Side-chain swaps in a nanobody modelled against a Bacillus cereus YolD-like protein

The surface covered by the binder, on a YolD-like family protein from Bacillus cereus, combined a helical face with two neighbouring strands and the short loop between them. It mixed charged and polar side chains with aliphatic and aromatic ones. Structures were predicted, and every change in binding was computed from a model's assessment of the interface rather than measured.

Target sequence: MSDNFIPRGRGMQKFLAFASMPEQFDGIRQLLQEQTKIDKPILDEQQKEEIERVLWQALRAQCEGDLYYFQAGYIHHEIVTIQRIDGQNQKILTTDTFQFKHWFSFDDIVNFHIST

Starting nanobody (VHH): QVQLQESGGGLVQAGGSLRLSCAASERTSGIDAMGWFRQGPGKEREFAAAIRFLGTRTYYADSVKGRFTISRDNDKNTVYLQMNSLKPDDTAVYYCAASTGMLYGGYQSAELYDYWGQGTQVTVSS

The two are predicted to dock like this:
């Protein structure tokens, strides 16, 4: 699993990253990244309702969960605790394992399940 | 404490329309669902419509589907109930309700709503 848009504390990569090559090599790396990008997954209503249910459950229990979200052509994975659900703005506040806070758009969430 | 303020009730002839409004107080950033219940003469209070804010999901009782539309103002804790094609059987006191921790699947259950308005009378004449 490769991803050059690494969230803090996570590095998942499907392609090589080299810092020593000239700008021609950087252009080839960008082209390869574009070729591995996927379209944003489309969730049906049942999938969205399940994510909503589990988000609320995790918020109430204050337990860790596995968050999968789409950003810039890739699905990313973070272990987070849900701190706030802002339904008016369709956003979810989380803390990661390093205690940093991050807001995620609900529309970007692909899956969420509570860690065992 | 959340305070709910209903408006828009009144008398209308069958086939007519009314729009109800319910505003929640500014203390209410934790509201995750709002809904409307109604109680007709000699009847038990029944669910009419609800909106859950995450995902912007709406739910309707079968008796009002296609005629009533619930919506909300994105910048305020305010919901509206547009009631079209009104029938005499729609005559009731309409109560606004709000929840700050609704369990999924409970939108029709009055006991899962934490805050209630005082109600507004809707009367539909023949």
């Amino acid at each position: 699993m490769s991803d050059n848009f690494i969230p803090r504390g996570r590095g998942m990569q499907k392609f090589l990253a080299f810092a020593s090559m000239p700008e021609q090599f950087d252009g080839i790396r960008q082209l390869l990244q574009e070729q591995t990008k996927i379209d944003k997954p489309i969730l049906d209503e049942q999938q969205k309702e399940e994510i909503e249910r589990v988000l609320w459950q995790a918020l109430r229990a204050q337990c860790e969960g596995d968050l999968y979200y789409f950003q810039a052509g890739y699905i990313h994975h973070e272990i987070v605790t849900i701190q706030r659900i802002d339904g008016q703005n369709q956003k979810i506040l989380t803390t990661d394992t390093f205690q940093f806070k991050h807001w995620f758009s609900f529309d970007d969430i692909v899956n969420f399940h509570i860690s065992t | 404490q959340v305070q709910l303020q209903e408006s828009g009730g009144g008398l209308v002839q069958a086939g007519g329309s009314l729009r109800l409004s319910c505003a929640a107080s500014e203390r209410t950033s934790g509201i995750d669902a709002m809904g409307w219940f109604r109680q007709g003469p000699g009847k038990e209070r029944e669910f009419a419509a609800a909106i859950r804010f995450l995902g912007t999901r709406t739910y309707y009782a079968d008796s009002v589907k296609g005629r009533f539309t619930i919506s909300r103002d994105n910048d305020k804790n305010t919901v509206y109930l547009q009631m079209n094609s009104l029938k005499p059987d729609d005559t009731a006191v309409y109560y606004c309700a709000a929840s700050t921790g609704m369990l999924y699947g409970g939108y029709q259950s009055a006991e899962l709503y934490d805050y209630w308005g005082q109600g507004t009378q809707v009367t539909v004449s023949s």

Residues were numbered sequentially along each chain, not by an antibody scheme. Each variant was made from, and compared with, the current lead, initially the starting nanobody.

1. R57G removed a long, positively charged side chain from CDR2, the binder's second antigen-binding loop. The starting nanobody had no reliable placement on the target, so no contacts could be assigned to its Arg57. Computed binding went down. The variant could not be placed reliably either, leaving the cause unknown.

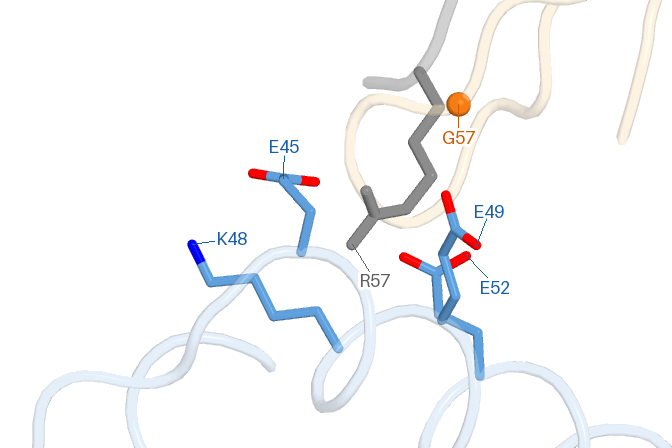
The R57G swap is shown with target Glu45, Lys48, Glu49 and Glu52, with the old side chain in gray, the new in orange and target residues in blue. The close-ups each come from a single predicted structure, whose polar contacts are dashed; the discussion ignores those that don't recur across predictions.

2. S29N/F53M/Y104L changed one residue in each CDR, exchanging a serine for an amide and two aromatic rings for nonaromatic hydrophobic chains. The partners of the old residues were unknown. The swaps lowered computed binding, and the docking remained too uncertain to interpret.

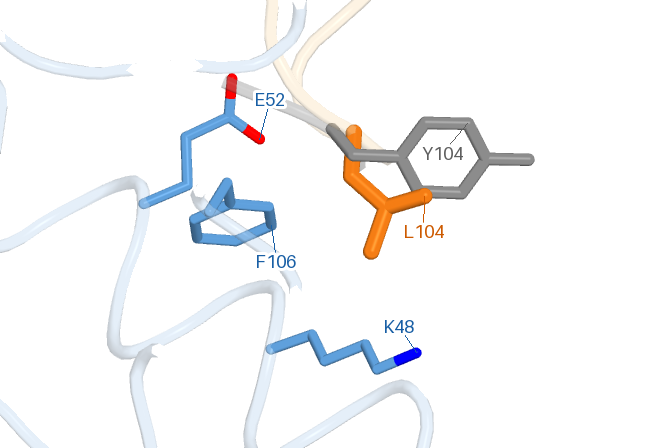
Y104L is shown with target Lys48, Glu52 and Phe106, the old binder laid onto the new pose.

3. T56G/R57G/Y104F/Y107P put two glycines in CDR2 and replaced two CDR3 tyrosines, all at positions without defined contacts. Computed binding fell. No dependable arrangement of the two proteins emerged, and no single swap could be blamed.

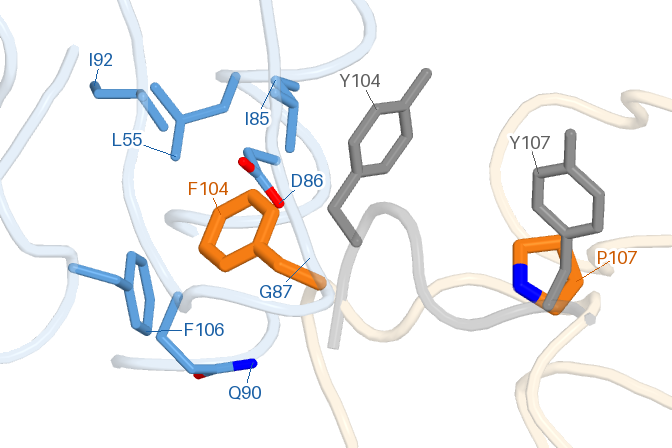
Y104F and Y107P appear with target residues including Leu55, Ile85, Ile92 and Phe106, the old binder laid onto the new pose.

4. Y104F removed only the hydroxyl of binder Tyr104, whose position against the target was undetermined. Computed binding went down, with no trustworthy contacts to explain why.

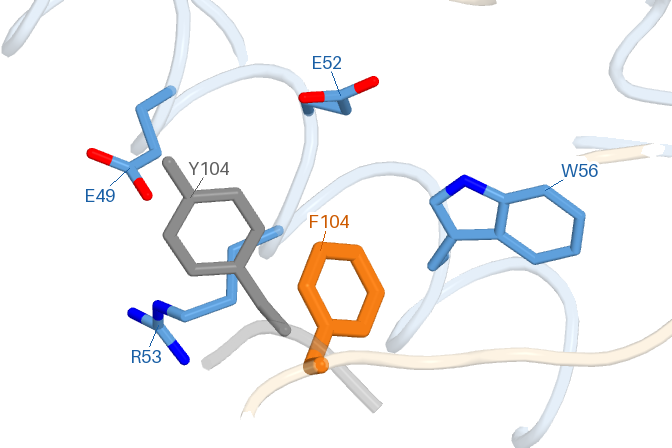
Y104F is shown with target Glu49, Glu52, Arg53 and Trp56.

5. R57E reversed the charge of binder Arg57, which had no established partner. This brought computed binding down, and the complex stayed poorly defined.

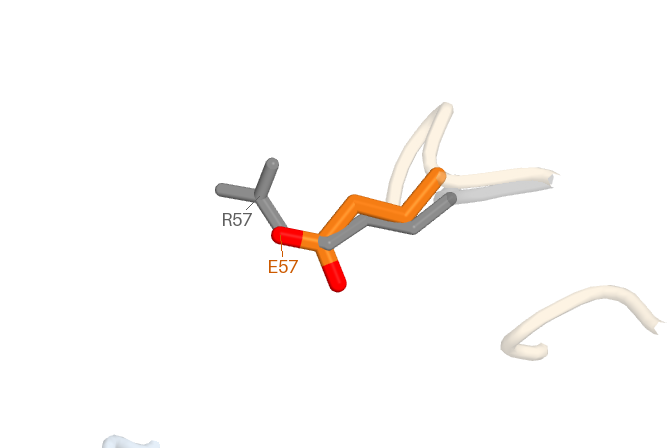
R57E is shown with the old binder laid onto the new pose and no target residue close enough to draw.

6. D32Y/F53M/G101D/L103V replaced a CDR1 acid with a ring, added an acid to CDR3 and altered two hydrophobic residues. None of the four had assignable contacts. Computed binding dropped, and the uncertain model offered no structural reason.

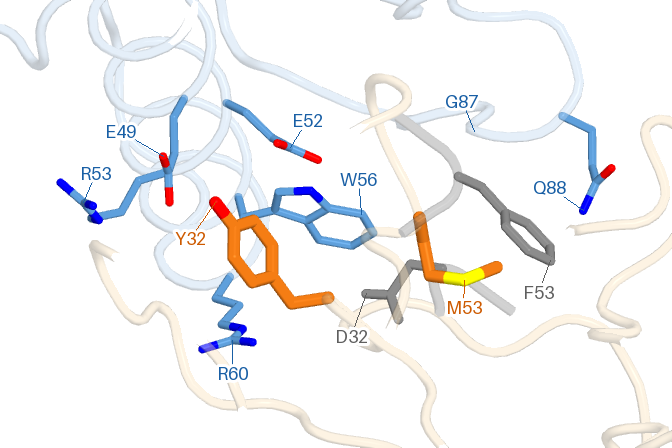
F53M and D32Y appear with target residues including Glu52, Trp56, Gly87 and Gln88.

7. D32N turned binder Asp32 in CDR1, which had no known partner, into a neutral amide of nearly the same shape. Computed binding went up sharply, and the variant became the current lead. The nanobody now had a well-defined position, with its Asn32 hydrogen-bonded to the backbone of target Ile85 and Gly87. An amide can donate hydrogen bonds to backbone carbonyls, which a carboxylate cannot. Simply removing a negative charge near those carbonyls and target Asp86 may have mattered as much or more.

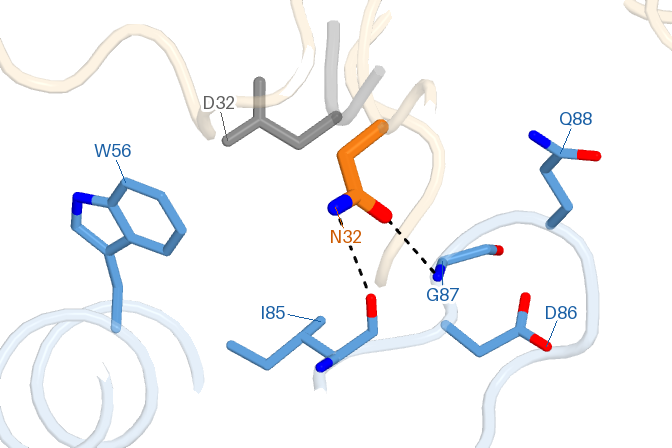
D32N is shown with target Trp56, Ile85, Asp86, Gly87 and Gln88.

8. T28L/F53Q/R57W altered CDR1 and CDR2. Binder Thr28 had made no lasting contact, whereas Phe53 had rested against target Gly87 and Gln88, its backbone bonded to target Gln90. Binder Arg57 had formed salt bridges with target Glu45 and Glu52 and lain against Glu49. Computed binding fell steeply, and the defined docking was lost. Giving up both the loop packing and the charge pairing was a plausible cause, although the swaps were not separated.

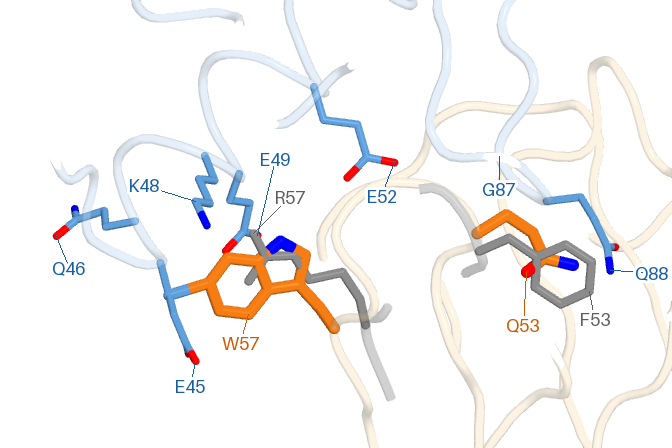
R57W and F53Q appear with target residues including Glu45, Glu49, Glu52, Gly87 and Gln88.

9. S29F/F53L/G55S replaced binder Ser29, which had no stable partner, Phe53, which lay on the target loop, and Gly55, whose backbone bonded to target Gln90. Computed binding rose, and all three swaps were carried forward. Binder Ser55 hydrogen-bonded to target Glu52 and fitted against it and Phe106. Binder Leu53 preserved the old ring's contacts, while Phe29 grazed target Arg84, Asp86 and Gln88. Nearby contacts rearranged: binder Asn32 gained packing with target Trp56, for example, and binder Arg57 lost its salt bridge to target Glu45. The serine's new interactions seemed the likeliest source of the gain, but this variant alone could not establish that.

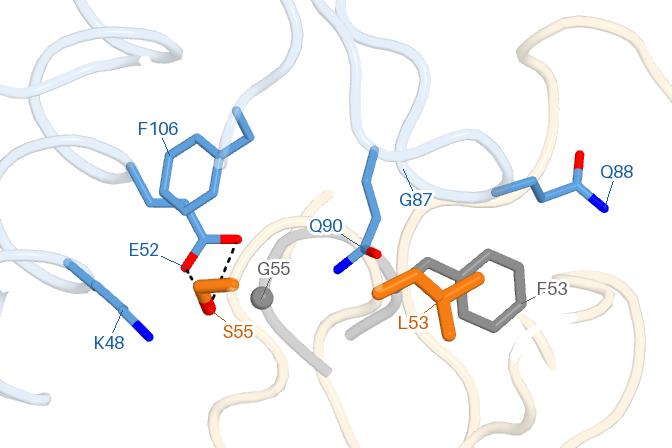
F53L and G55S are shown with target Lys48, Glu52, Gly87, Gln88, Gln90 and Phe106.

10. S55G took away the binder serine that touched target Glu52 and Phe106, leaving the rest of the current lead intact. Computed binding went down by a wide margin. The glycine only skimmed target Glu45, Gln90 and Phe106, and target Gln90 lost both a backbone hydrogen bond from binder Leu54 and packing from framework Arg72. This single swap showed that Ser55 mattered in the model, probably because its small polar side chain both filled space and fastened CDR2 to the helix.

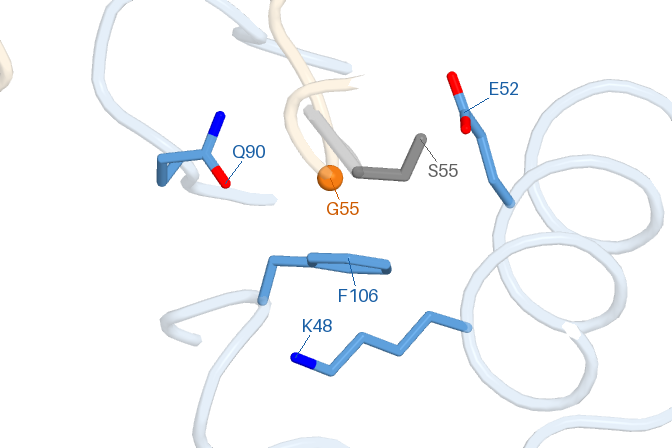
S55G is shown with target Lys48, Glu52, Gln90 and Phe106.

11. G30E/R52Q/G101A/Y104W included binder Arg52, which had lain against target Glu52 and formed a salt bridge with it. The other three had made glancing contacts: Gly30 with target Gln88, Gly101 with target Trp56, and Tyr104 with target Trp56 and Arg60. A large fall in computed binding followed. The nanobody shifted, and although its Trp104 met target Arg53, its Gln52 hardly reached target Glu52. Binder Glu30 brushed target Arg84, binder Ala101 found no steady partner, and Asn32 lost its bond to target Ile85. The displacement may have cost more than any one lost contact.

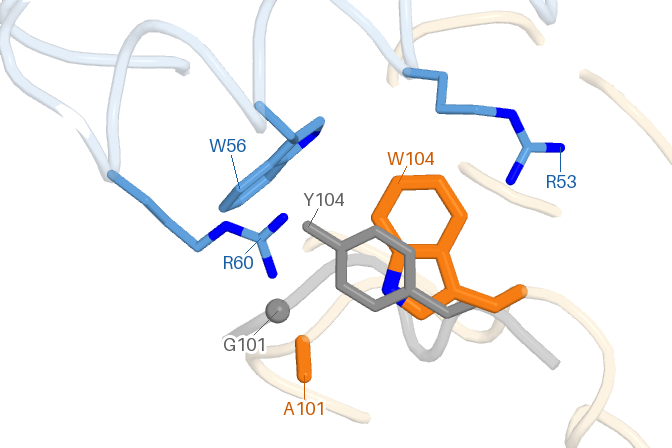
Y104W and G101A appear with target Arg53, Trp56 and Arg60.

12. N32L/L54F/M102Y changed a contact residue in each CDR. Binder Asn32 had touched target Trp56 and bonded to the backbone of Ile85 and Gly87. Binder Leu54 had nestled among target Glu52, Ile85, Gly87, Gln90 and Phe106, and binder Met102 had leaned on target Glu52 and Trp56. Computed binding dropped markedly. The new Phe54 additionally reached target Leu55, Lys91 and Ile92, and the new Tyr102 reached target Arg53. However, binder Leu32 offered only packing, and binder Arg52 lost its salt bridge. Extra bulk at binder position 54, or a branched hydrophobic chain at 32, may have disturbed the fit despite the broader contact.

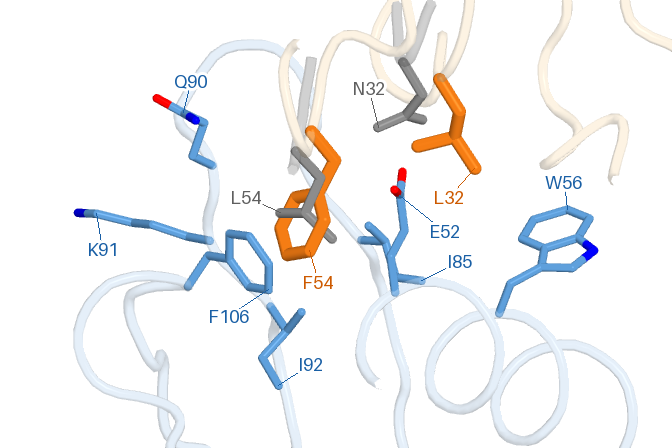
L54F and N32L are shown with target residues including Glu52, Trp56, Ile85, Ile92 and Phe106.

13. L53Y/G101Y/M102I introduced two rings and a branched chain. Binder Leu53 had covered target Gly87 and Gln88, binder Gly101 had just reached target Trp56, and binder Met102 had lain on target Glu52 and Trp56. The combination sent computed binding far down, and the nanobody could no longer be placed with confidence. Crowding by the tyrosines was possible, but there were no reliable contacts to confirm it.

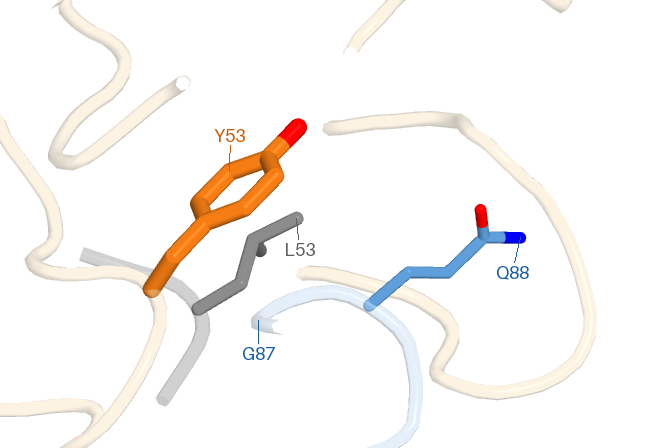
L53Y is shown with target Gly87 and Gln88.

14. L53Y/L54M/G101W replaced the two CDR2 leucines, which sat on the target loop and between its helix and strands, along with the glycine beside target Trp56. Computed binding went down heavily, with no credible docking left to inspect. Like variant 13, this one combined Tyr53 with a large ring at binder position 101, suggesting that at least one of those features was poorly tolerated.

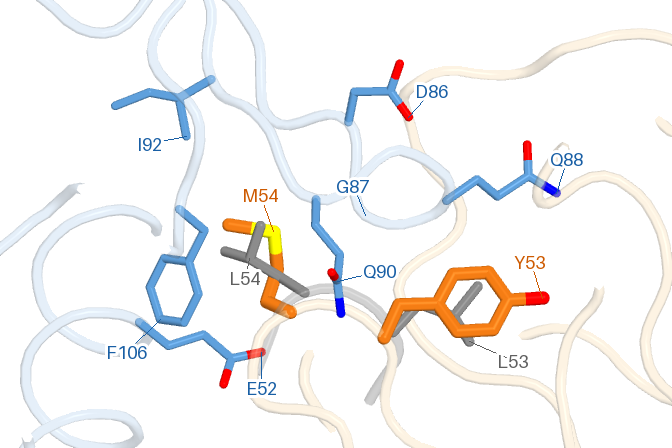
L54M and L53Y appear with target residues including Glu52, Gly87, Gln90, Ile92 and Phe106.

15. R52A/R57G/M102Y removed binder Arg52 and Arg57, salt-bridged to target Glu52 and Glu49 respectively, and replaced the methionine lying on target Glu52 and Trp56. Computed binding went up, making this the current lead. Binder Ala52 and Gly57 kept only faint contact with the glutamates, while Tyr102 spread across target Glu52, Arg53 and Trp56. The backbone of binder Gly30 and Ile31 bonded to target Gln88, and binder Ser55 met target Lys48. Exposed salt bridges often contribute little because water competes for the charges, so broader aromatic packing may have outweighed their loss. M102Y had also been present in variant 12, however, and was no guarantee of a gain.

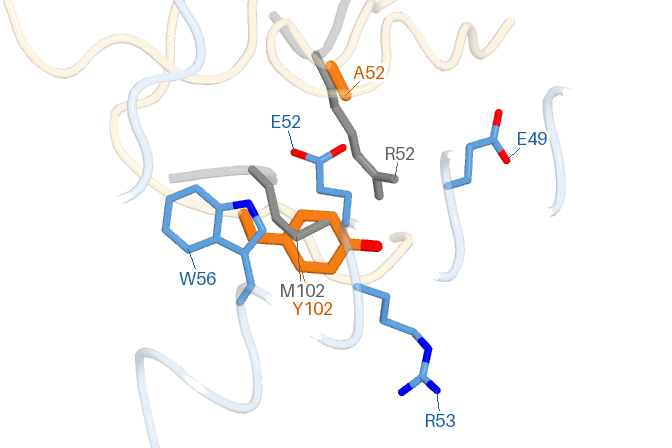
M102Y and R52A are shown with target Glu49, Glu52, Arg53 and Trp56.

16. N32A/T56G/T100E/L103P involved all three CDRs. Binder Asn32 had rested on target Trp56 and bonded to the backbone of Gly87. Binder Thr56 and Thr100 had brushed target Gln90 and Trp56 respectively, and binder Leu103 had no consistent partner. Computed binding rose, and the four swaps were kept. Ala32 still met target Trp56 and Gly56 still skimmed target Gln90, while Glu100 and Pro103 made no lasting contact. Binder Tyr104 gained hydrogen bonds to the backbone of target Arg53 and Gln57, and the backbone of binder Leu54 bonded to target Glu52, although Gly30 and Ile31 lost their bonds to target Gln88. Because the gains arose at unchanged residues, the swaps may have acted through loop shape, with proline perhaps stiffening CDR3.

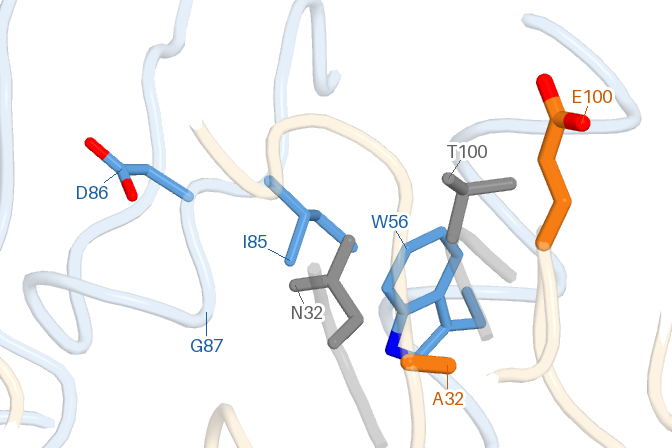
N32A and T100E appear with target Trp56, Ile85, Asp86 and Gly87.

17. G56W placed a tryptophan at binder Gly56, which had lightly touched target Gln90. Computed binding fell sharply, and the current lead was retained. The indole lay against target Gln90, so the contacts did not explain the loss. The CDR2 turn may have been unable to accommodate so large a residue without strain.

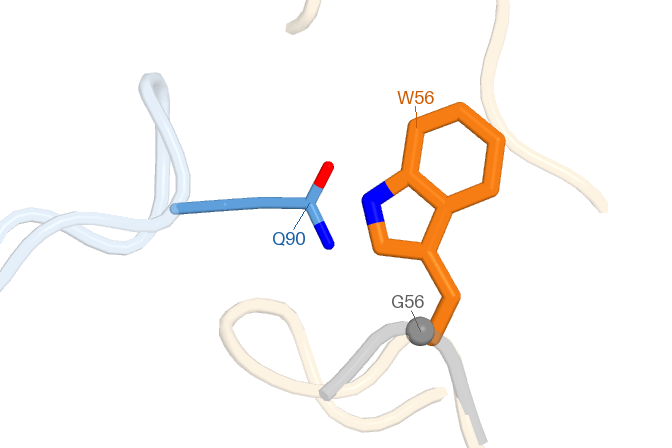
G56W is shown with target Gln90.

Variant 16 was the best design overall, with a confidently predicted interface and computed binding far above that of the start. Its net swaps were S29F/D32A/R52A/F53L/G55S/T56G/R57G/T100E/M102Y/L103P.

Final sequence: QVQLQESGGGLVQAGGSLRLSCAASERTFGIAAMGWFRQGPGKEREFAAAIALLSGGTYYADSVKGRFTISRDNDKNTVYLQMNSLKPDDTAVYYCAASEGYPYGGYQSAELYDYWGQGTQVTVSS

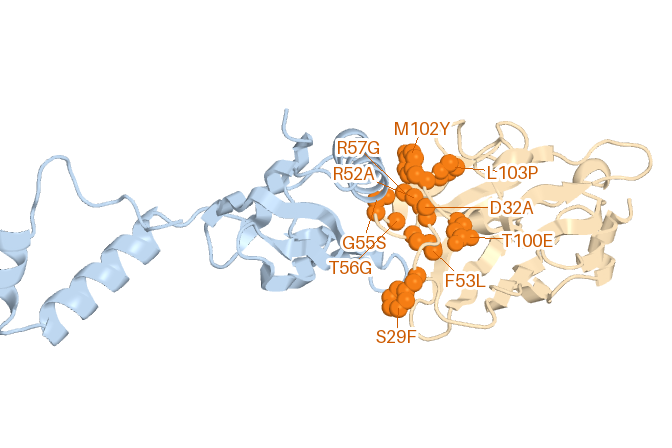
The whole final complex is shown with the target in pale blue, the binder in pale orange and the side chains that differ from the start as orange spheres.

The predictions favored an interface centred on CDR2. Binder Leu54 supplied an aliphatic side chain among target Glu52, Ile85, Gln90, Ile92 and Phe106, binder Ser55 a small hydrogen-bonding group for target Glu52, and binder Leu53 a cover for target Gly87. On the helix, the favored design used two tyrosines: Tyr102 across target Glu52, Arg53 and Trp56, and Tyr104 against target Arg53 and Arg60, with hydrogen bonds to the helix backbone. Beside target Trp56, binder position 32 did best with a compact neutral residue, asparagine or alanine. Around the rim, binder Phe29 met target Arg84 and Asp86, binder Tyr59 met target Glu49, and framework Arg72 and Asn77 hydrogen-bonded in and beside the target loop.

Single swaps argued most clearly against aspartate at binder position 32, glycine at 55 and tryptophan at 56. Combined swaps cast less certain doubt on leucine at 32, glutamine or tyrosine at 53, replacement of Leu54, and enlargement of Gly101. Although the helix carried several glutamates, the predictions did not require arginines at binder positions 52 and 57 in the final setting, and instead favored close packing supported by hydrogen bonds from neutral groups.